Designing a minibinder against an excisionase-family DNA binding domain

The starting design is a 69-residue minibinder with four helices, set against the strands and loops of its target, an excisionase-family DNA binding domain from Phocaeicola. All structures and binding effects here are computed; none is measured.

Target sequence: MATKKLTLITPDMPITIPEHVEETYIRSAQVCKMFNISESQLKKLRADGTIPAYKLGKTYLYKPEEIIAELKKVIP

Starting design: SNVSDAEFTARQIALLEYLEKNHPEESEMSRKAGDTKASIRVLRGLLKRDDVKQKYKDVINLIIADALQ

In silico complex, binder last:
């Protein structure tokens, strides 16, 4: 499968990949803070499948380990 | 965050862990639910199952009630 390159949509807010994460599940606000992305960027990455999420009622929950794994696939 | 937000999140996390282990198809349906209505349908389906423990049905009802406010 061809490697997709993650395109930075907000040039003044580059994506950050944390080296070590202890949390098993986090909420959208924590994703934005942890990975240094905006809420609108999170929405786009969620919609295109780059950031997997679980929806329970009106809440999204995320596994940071899954986000890290997906981002490492597209960031050289 | 507020104490009630943290406690609610902890119960949601416990539900997800339970579903991943015991009801993986419904866990996947939660991943694919694109809006609140779709998520509530998945959760209501779990409420009808005899093989879902009551303590997790109680969590599901809290999630649905919160989503309907």
């Amino acid at each position: 499968m061809a490697t997709k390159k993650l395109t930075l949509i907000t040039p003044d807010m580059p994506i950050t990949i944390p080296e070590h994460v202890e949390e098993t599940y986090i909420r959208s606000a924590q994703v934005c803070k942890m990975f240094n992305i905006s809420e609108s960027q999170l929405k786009k990455l969620r919609a295109d499948g780059t950031i997997p999420a679980y929806k329970l009622g009106k809440t999204y929950l995320y596994k940071p380990e899954e986000i890290i794994a997906e981002l490492k696939k597209v960031i050289p | 965050s507020n104490v009630s937000d943290a406690e609610f999140t902890a119960r949601q996390i416990a539900l997800l862990e339970y579903l991943e282990k015991n009801h993986p198809e419904e866990s996947e349906m939660s991943r694919k639910a694109g809006d609140t209505k779709a998520s509530i349908r998945v959760l209501r389906g779990l409420l009808k199952r005899d093989d879902v423990k009551q303590k997790y049905k109680d969590v599901i009802n809290l999630i649905i009630a919160d989503a309907l406010q």

In the binder's first helix, I13 and L16 rest against target Y25 and L61, with L16 also reaching target Y54 and L56. T9, Q12 and E20 add polar contacts around them. In the second helix, S30 makes a backbone-to-backbone hydrogen bond with target K55, and R31 pairs with target E66. The third and fourth helices meet the target's stretch from K55 to K58.

Each trial mutates the best design so far, called the parent. Residues belong to the binder unless identified as the target's.

Q: In what direction, if any, would R31H with D66E move predicted binding?

A: No direction; it stays about level, and the parent is kept. H31 replaces arginine's salt bridge to target E66 with a hydrogen bond, keeps target Y54, and adds contact with target P52 and a bond to the backbone of target A53. Glutamate at 66 loses the salt bridge to target K58 but retains the backbone hydrogen bond.

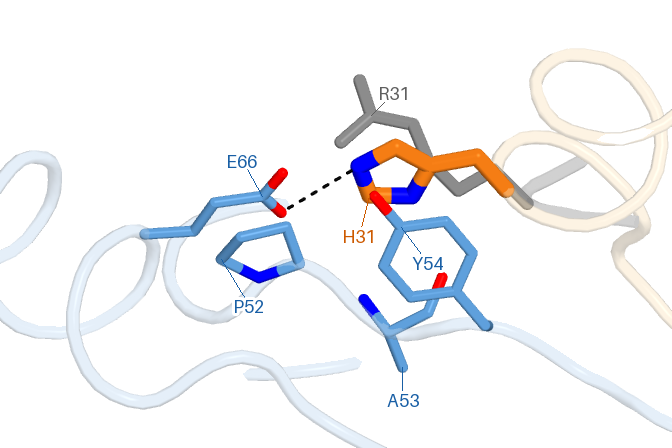
R31H with target P52, A53, Y54 and E66, showing the old side chain in gray, the new in orange and the target's residues in blue. Only one of the repeated predictions is pictured each time, with dashes for its possible hydrogen bonds; the description keeps to bonds found in a majority of the models.

Q: Is the I63M variant predicted to be an improvement on the parent?

A: No, a step backward. Both side chains lie against target L56, but Q12 and L16 now lose that leucine and T36 loses target G57, although E20 gains a hydrogen bond to target Y54. Branched isoleucine may support the surrounding fit better than long, flexible methionine.

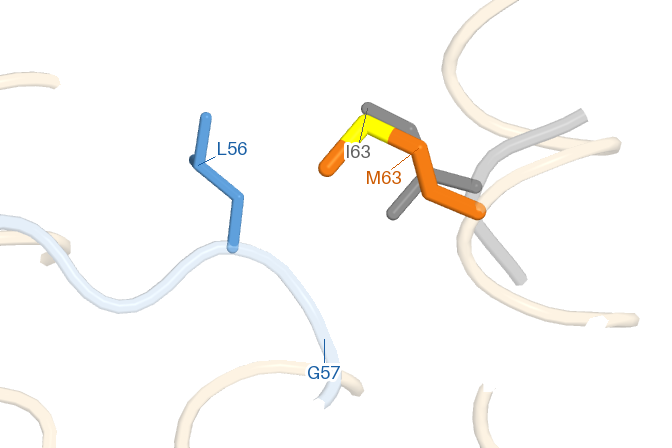
I63M beside target L56 and G57.

Q: Can you tell me whether D66E alone improves or worsens predicted binding?

A: Neither; it looks neutral. Aspartate holds target K58 through a salt bridge and a backbone hydrogen bond, while the longer glutamate only grazes it. That pairing seems to contribute little.

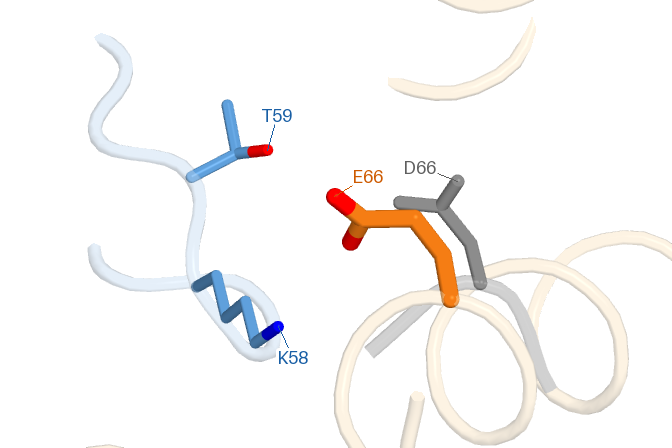
D66E with target K58 and T59.

Q: Tighter or looser modelled binding after Q12F?

A: Looser. Phenylalanine keeps contact with target L56 and T59 and adds target L61, but cannot make glutamine's hydrogen bond to target T59. L16 also loses target L56, while L43 gains it and A67 reaches target K58. The new contacts apparently do not repay the lost bond and altered packing.

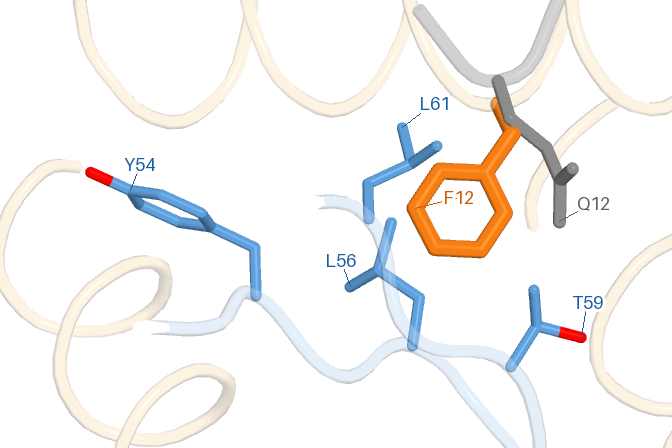
Q12F among target Y54, L56, T59 and L61.

Q: Is the variant with I13E and L15G expected to bind worse than the parent?

A: Yes, far worse. It cannot be placed reliably on the target, so its contacts are unknown. Glutamate puts a charge where I13 met target Y25 and L61. L15 has no stable target contact in the parent, but glycine can weaken a helix. Either mutation could be responsible.

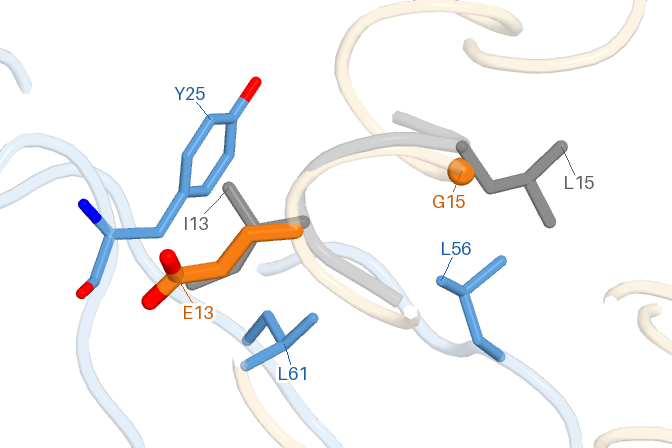
I13E and L15G laid onto the parent's pose, with target Y25, L56 and L61.

Q: In what direction, if any, would S39Y move computed binding?

A: Downward. Serine nestles against target K55 and G57 and hydrogen-bonds to the backbone of both. Tyrosine keeps target K55 and touches target L56, but both it and T36 lose target G57. Although Q12 gains a bond to the backbone of target L56, the result suggests that a small side chain fits best here.

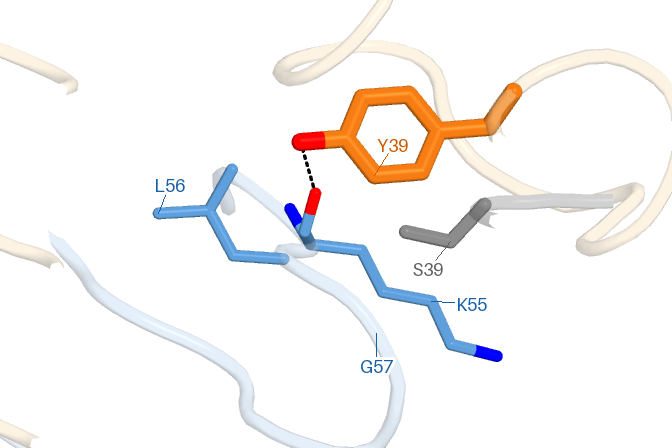
S39Y against target K55, L56 and G57.

Q: Would you let me know whether E17Q is predicted to improve on the parent?

A: No, it is roughly equal. Glutamate only brushes target Y25, and neutral glutamine settles against it. The added contact brings no clear benefit, so the starting design remains the parent.

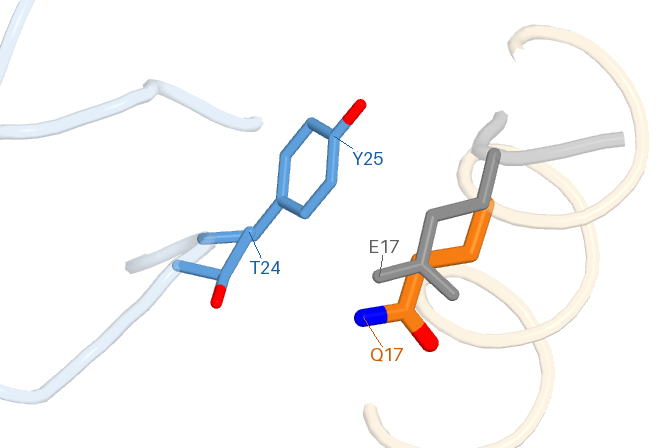
E17Q near target T24 and Y25.

Q: Does T9Q with E20F improve or worsen predicted binding?

A: It worsens it. Q9 still touches target R27 but lacks threonine's hydrogen bond to it. F20 gives up both the hydrogen bond to target Y25 and the salt bridge to target K63, which it scarcely reaches. The lost polar contacts are a likely cause, though the cost cannot be divided between the mutations.

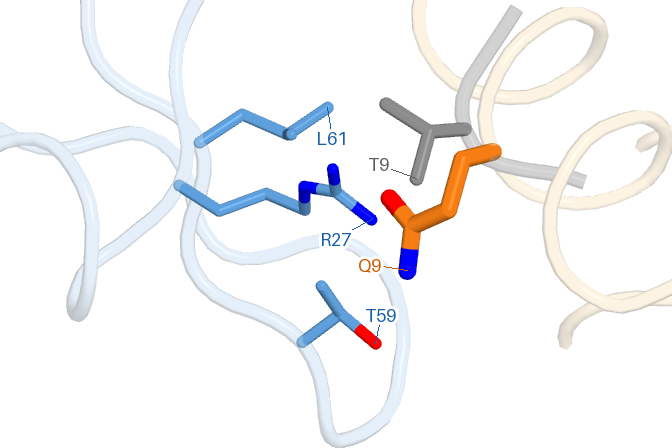
T9Q with target R27, T59 and L61.

Q: Tighter or looser predicted binding after I63E?

A: Looser. Isoleucine gives target L56 a hydrophobic partner, whereas glutamate hardly meets it. A carboxylate prefers water and is probably a poor match for this nonpolar spot.

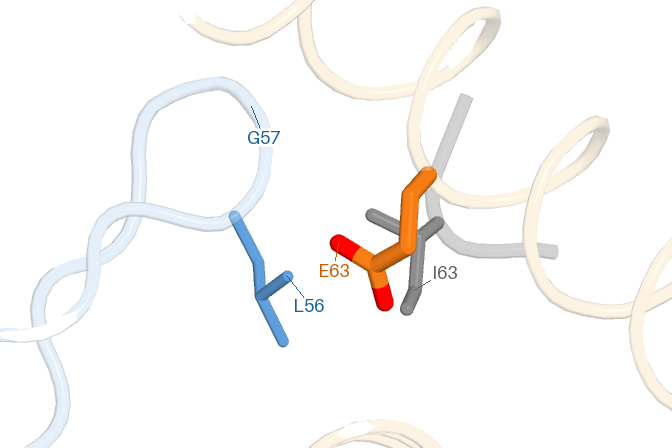
I63E beside target L56 and G57.

Q: Is the variant with I13V and I63P predicted to be worse at binding than the parent?

A: Yes, much worse, and no dependable bound arrangement emerges. Valine shortens the side chain that met target Y25 and L61. Proline replaces a partner of target L56 and may disrupt the fourth helix, since it lacks a backbone amide hydrogen. This trial cannot separate those effects.

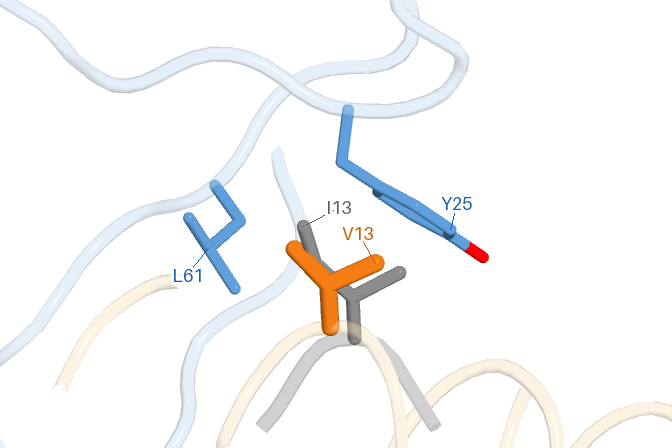
I13V with target Y25 and L61.

Q: Which way, if any, would I63K move modelled binding?

A: Downward. Lysine maintains contact with target L56 and adds a hydrogen bond to target T59, but Q12 loses both its bond and its packing there. Lysine may be displacing a useful contact while bringing charge near a leucine.

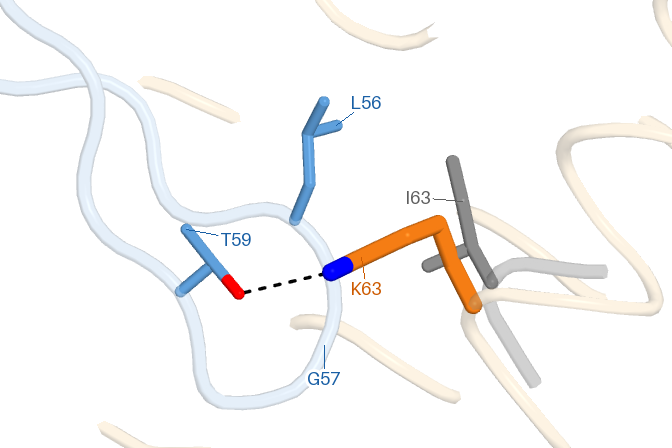
I63K with target L56, G57 and T59.

Q: Is the S27M variant predicted to be an improvement on the parent?

A: Yes, an improvement, and it becomes the new parent. Serine scarcely reaches target Y54, while methionine lies against both target Y25 and Y54. Its long nonpolar side chain plausibly covers aromatic surface that serine leaves open. The gain comes even though R31 loses its salt bridge to target E66.

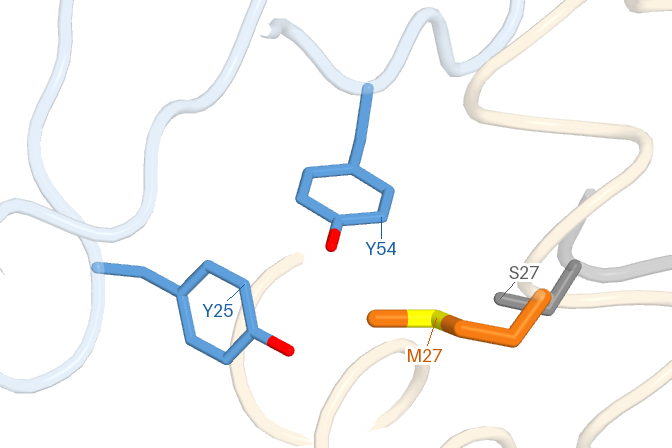
S27M beside target Y25 and Y54.

Q: Can you tell me whether L16F with S39D improves or worsens computed binding?

A: It worsens it greatly. F16 touches the same four target residues as leucine. D39 forms a salt bridge with target K55 but loses both of serine's bonds to the target backbone. Q12 and L15, which both touch target L56 in this parent, lose it, and Q12 loses its bond to target T59. New polar contacts from R31 and T36 do not compensate. Crowding at 16, charge at 39, or both may be responsible.

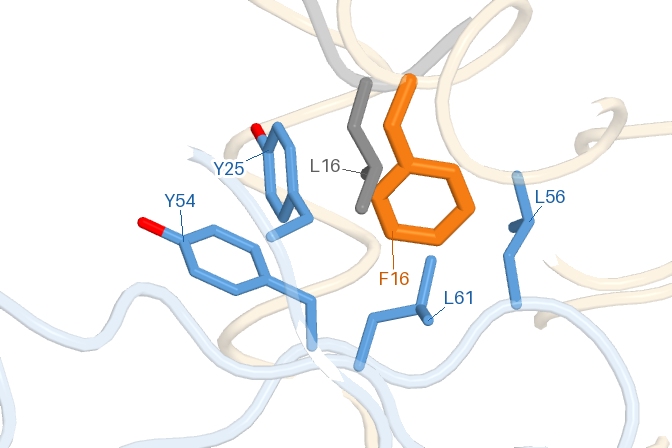
L16F among target Y25, Y54, L56 and L61.

Q: Tighter or looser expected binding after M27W with S39W?

A: Much looser. W27 keeps target Y54 but exchanges packing against target Y25 for a hydrogen bond. W39 still bonds to the backbone of target K55 and touches target L56, but loses target G57. S30 loses a bond to target K55, L15 loses target L56, and Q12 shifts its bond from target T59 to the backbone of target L56. Two bulky rings may be more than this surface accommodates.

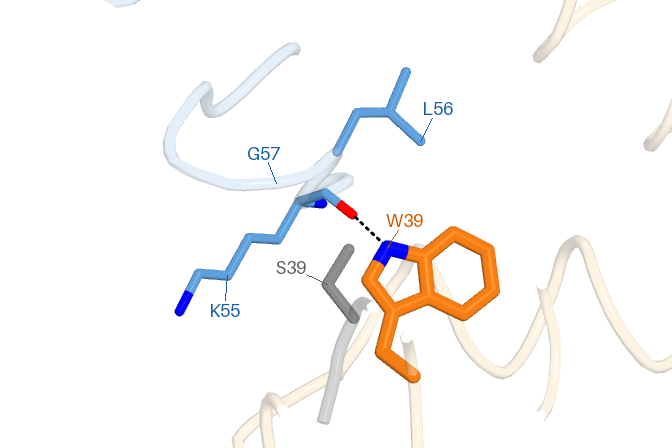
S39W against target K55, L56 and G57.

Q: Is the variant with R31L and S39W predicted to bind worse than the parent?

A: Yes, far worse, with a placement too uncertain to read contacts from. Leucine replaces the arginine lying against target Y54, and tryptophan removes the small hydroxyl at 39. The earlier S39Y result makes bulk at 39 a suspect, but R31L may contribute too.

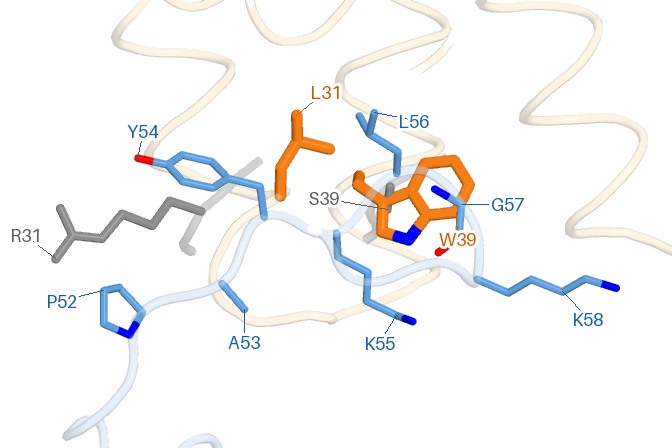
S39W and R31L laid onto the parent's pose, with target residues P52 through K58.

Q: In what direction, if any, would S30L with R31K move predicted binding?

A: Upward, and both join S27M in the new parent. L30 keeps the backbone-to-backbone bond with target K55 and trades serine's additional bond there for hydrophobic contact with target L56. K31 keeps target Y54, adds target P52 and restores the salt bridge to target E66. Q12 meanwhile loses target T59. Better packing and the recovered charge pair could both help, but neither mutation is tested alone.

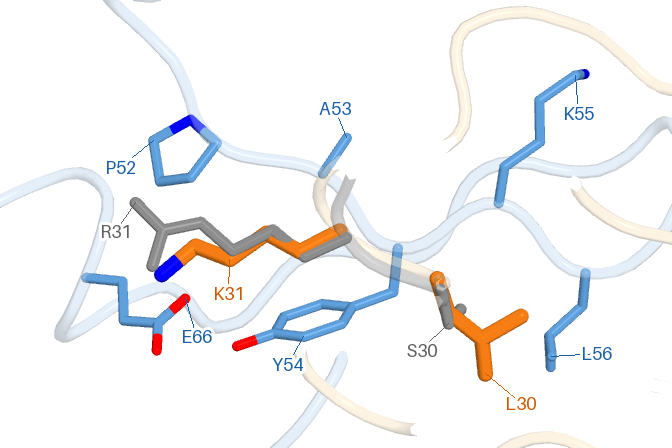
S30L and R31K with target P52, A53, Y54, K55, L56 and E66.

Q: Would you let me know whether H23F with I40V is predicted to improve on the parent?

A: No, it is roughly equal, and the parent stays. Loop position 23 makes no lasting target contact with either side chain. I40 has none either, and V40 only skims target G57, which fits the lack of change.

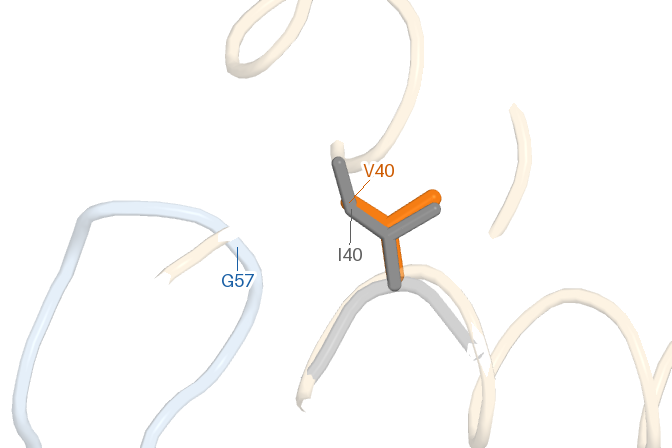
I40V near target G57.

Q: Does N2P improve or worsen predicted binding?

A: Neither; it looks neutral and is not carried forward. Neither asparagine nor proline engages the target steadily, and a loop near the start of the chain probably tolerates proline's restricted backbone.

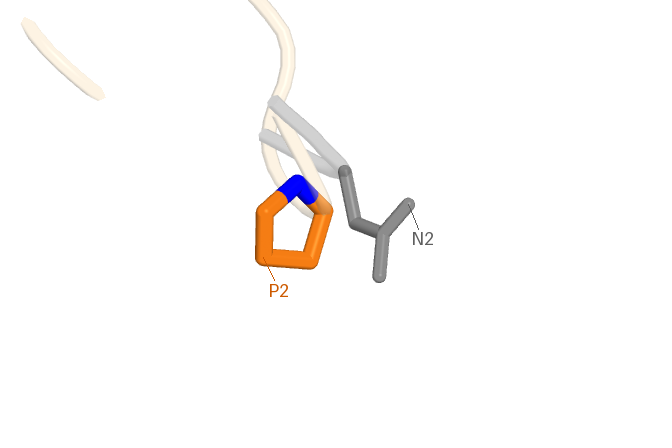
N2P, with no target residue close enough to be drawn.

The best design overall carries S27M, S30L and R31K. It is predicted to bind far better than the starting design, and its interface is modelled with confidence.

Final design: SNVSDAEFTARQIALLEYLEKNHPEEMEMLKKAGDTKASIRVLRGLLKRDDVKQKYKDVINLIIADALQ

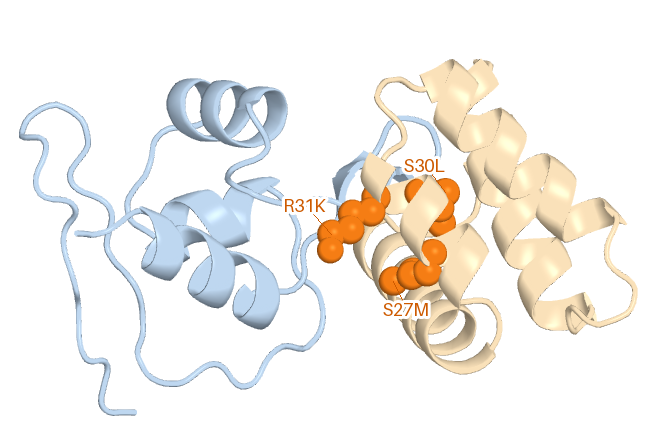
The final complex, with the target in pale blue, the binder in pale orange and the side chains that differ from the start as orange spheres.

The predictions favor a binder that covers target Y25, Y54, L56 and L61 with medium-sized nonpolar side chains. L16 reaches all four, I13 meets target Y25, methionine at 27 spans both tyrosines, and L30 and I63 meet target L56. Leucine at 30 is favored together with lysine at 31, which pairs with target E66.

Around that patch, they favor a small serine at 39 bonding to the backbone of target K55 and G57, and the backbone bond from position 30 persists. T9 and E20, tested only together, supply polar partners for target R27, Y25 and K63. Positions 2, 17, 23, 40 and 66 tolerate the mutations tried.

The predictions argue against a large ring at 39, phenylalanine at 12, and methionine or a charged side chain at 63. Charge at 13 or 39, extra bulk at 16 or 27, and glycine or proline within helices also look risky, though that evidence comes only from paired mutations.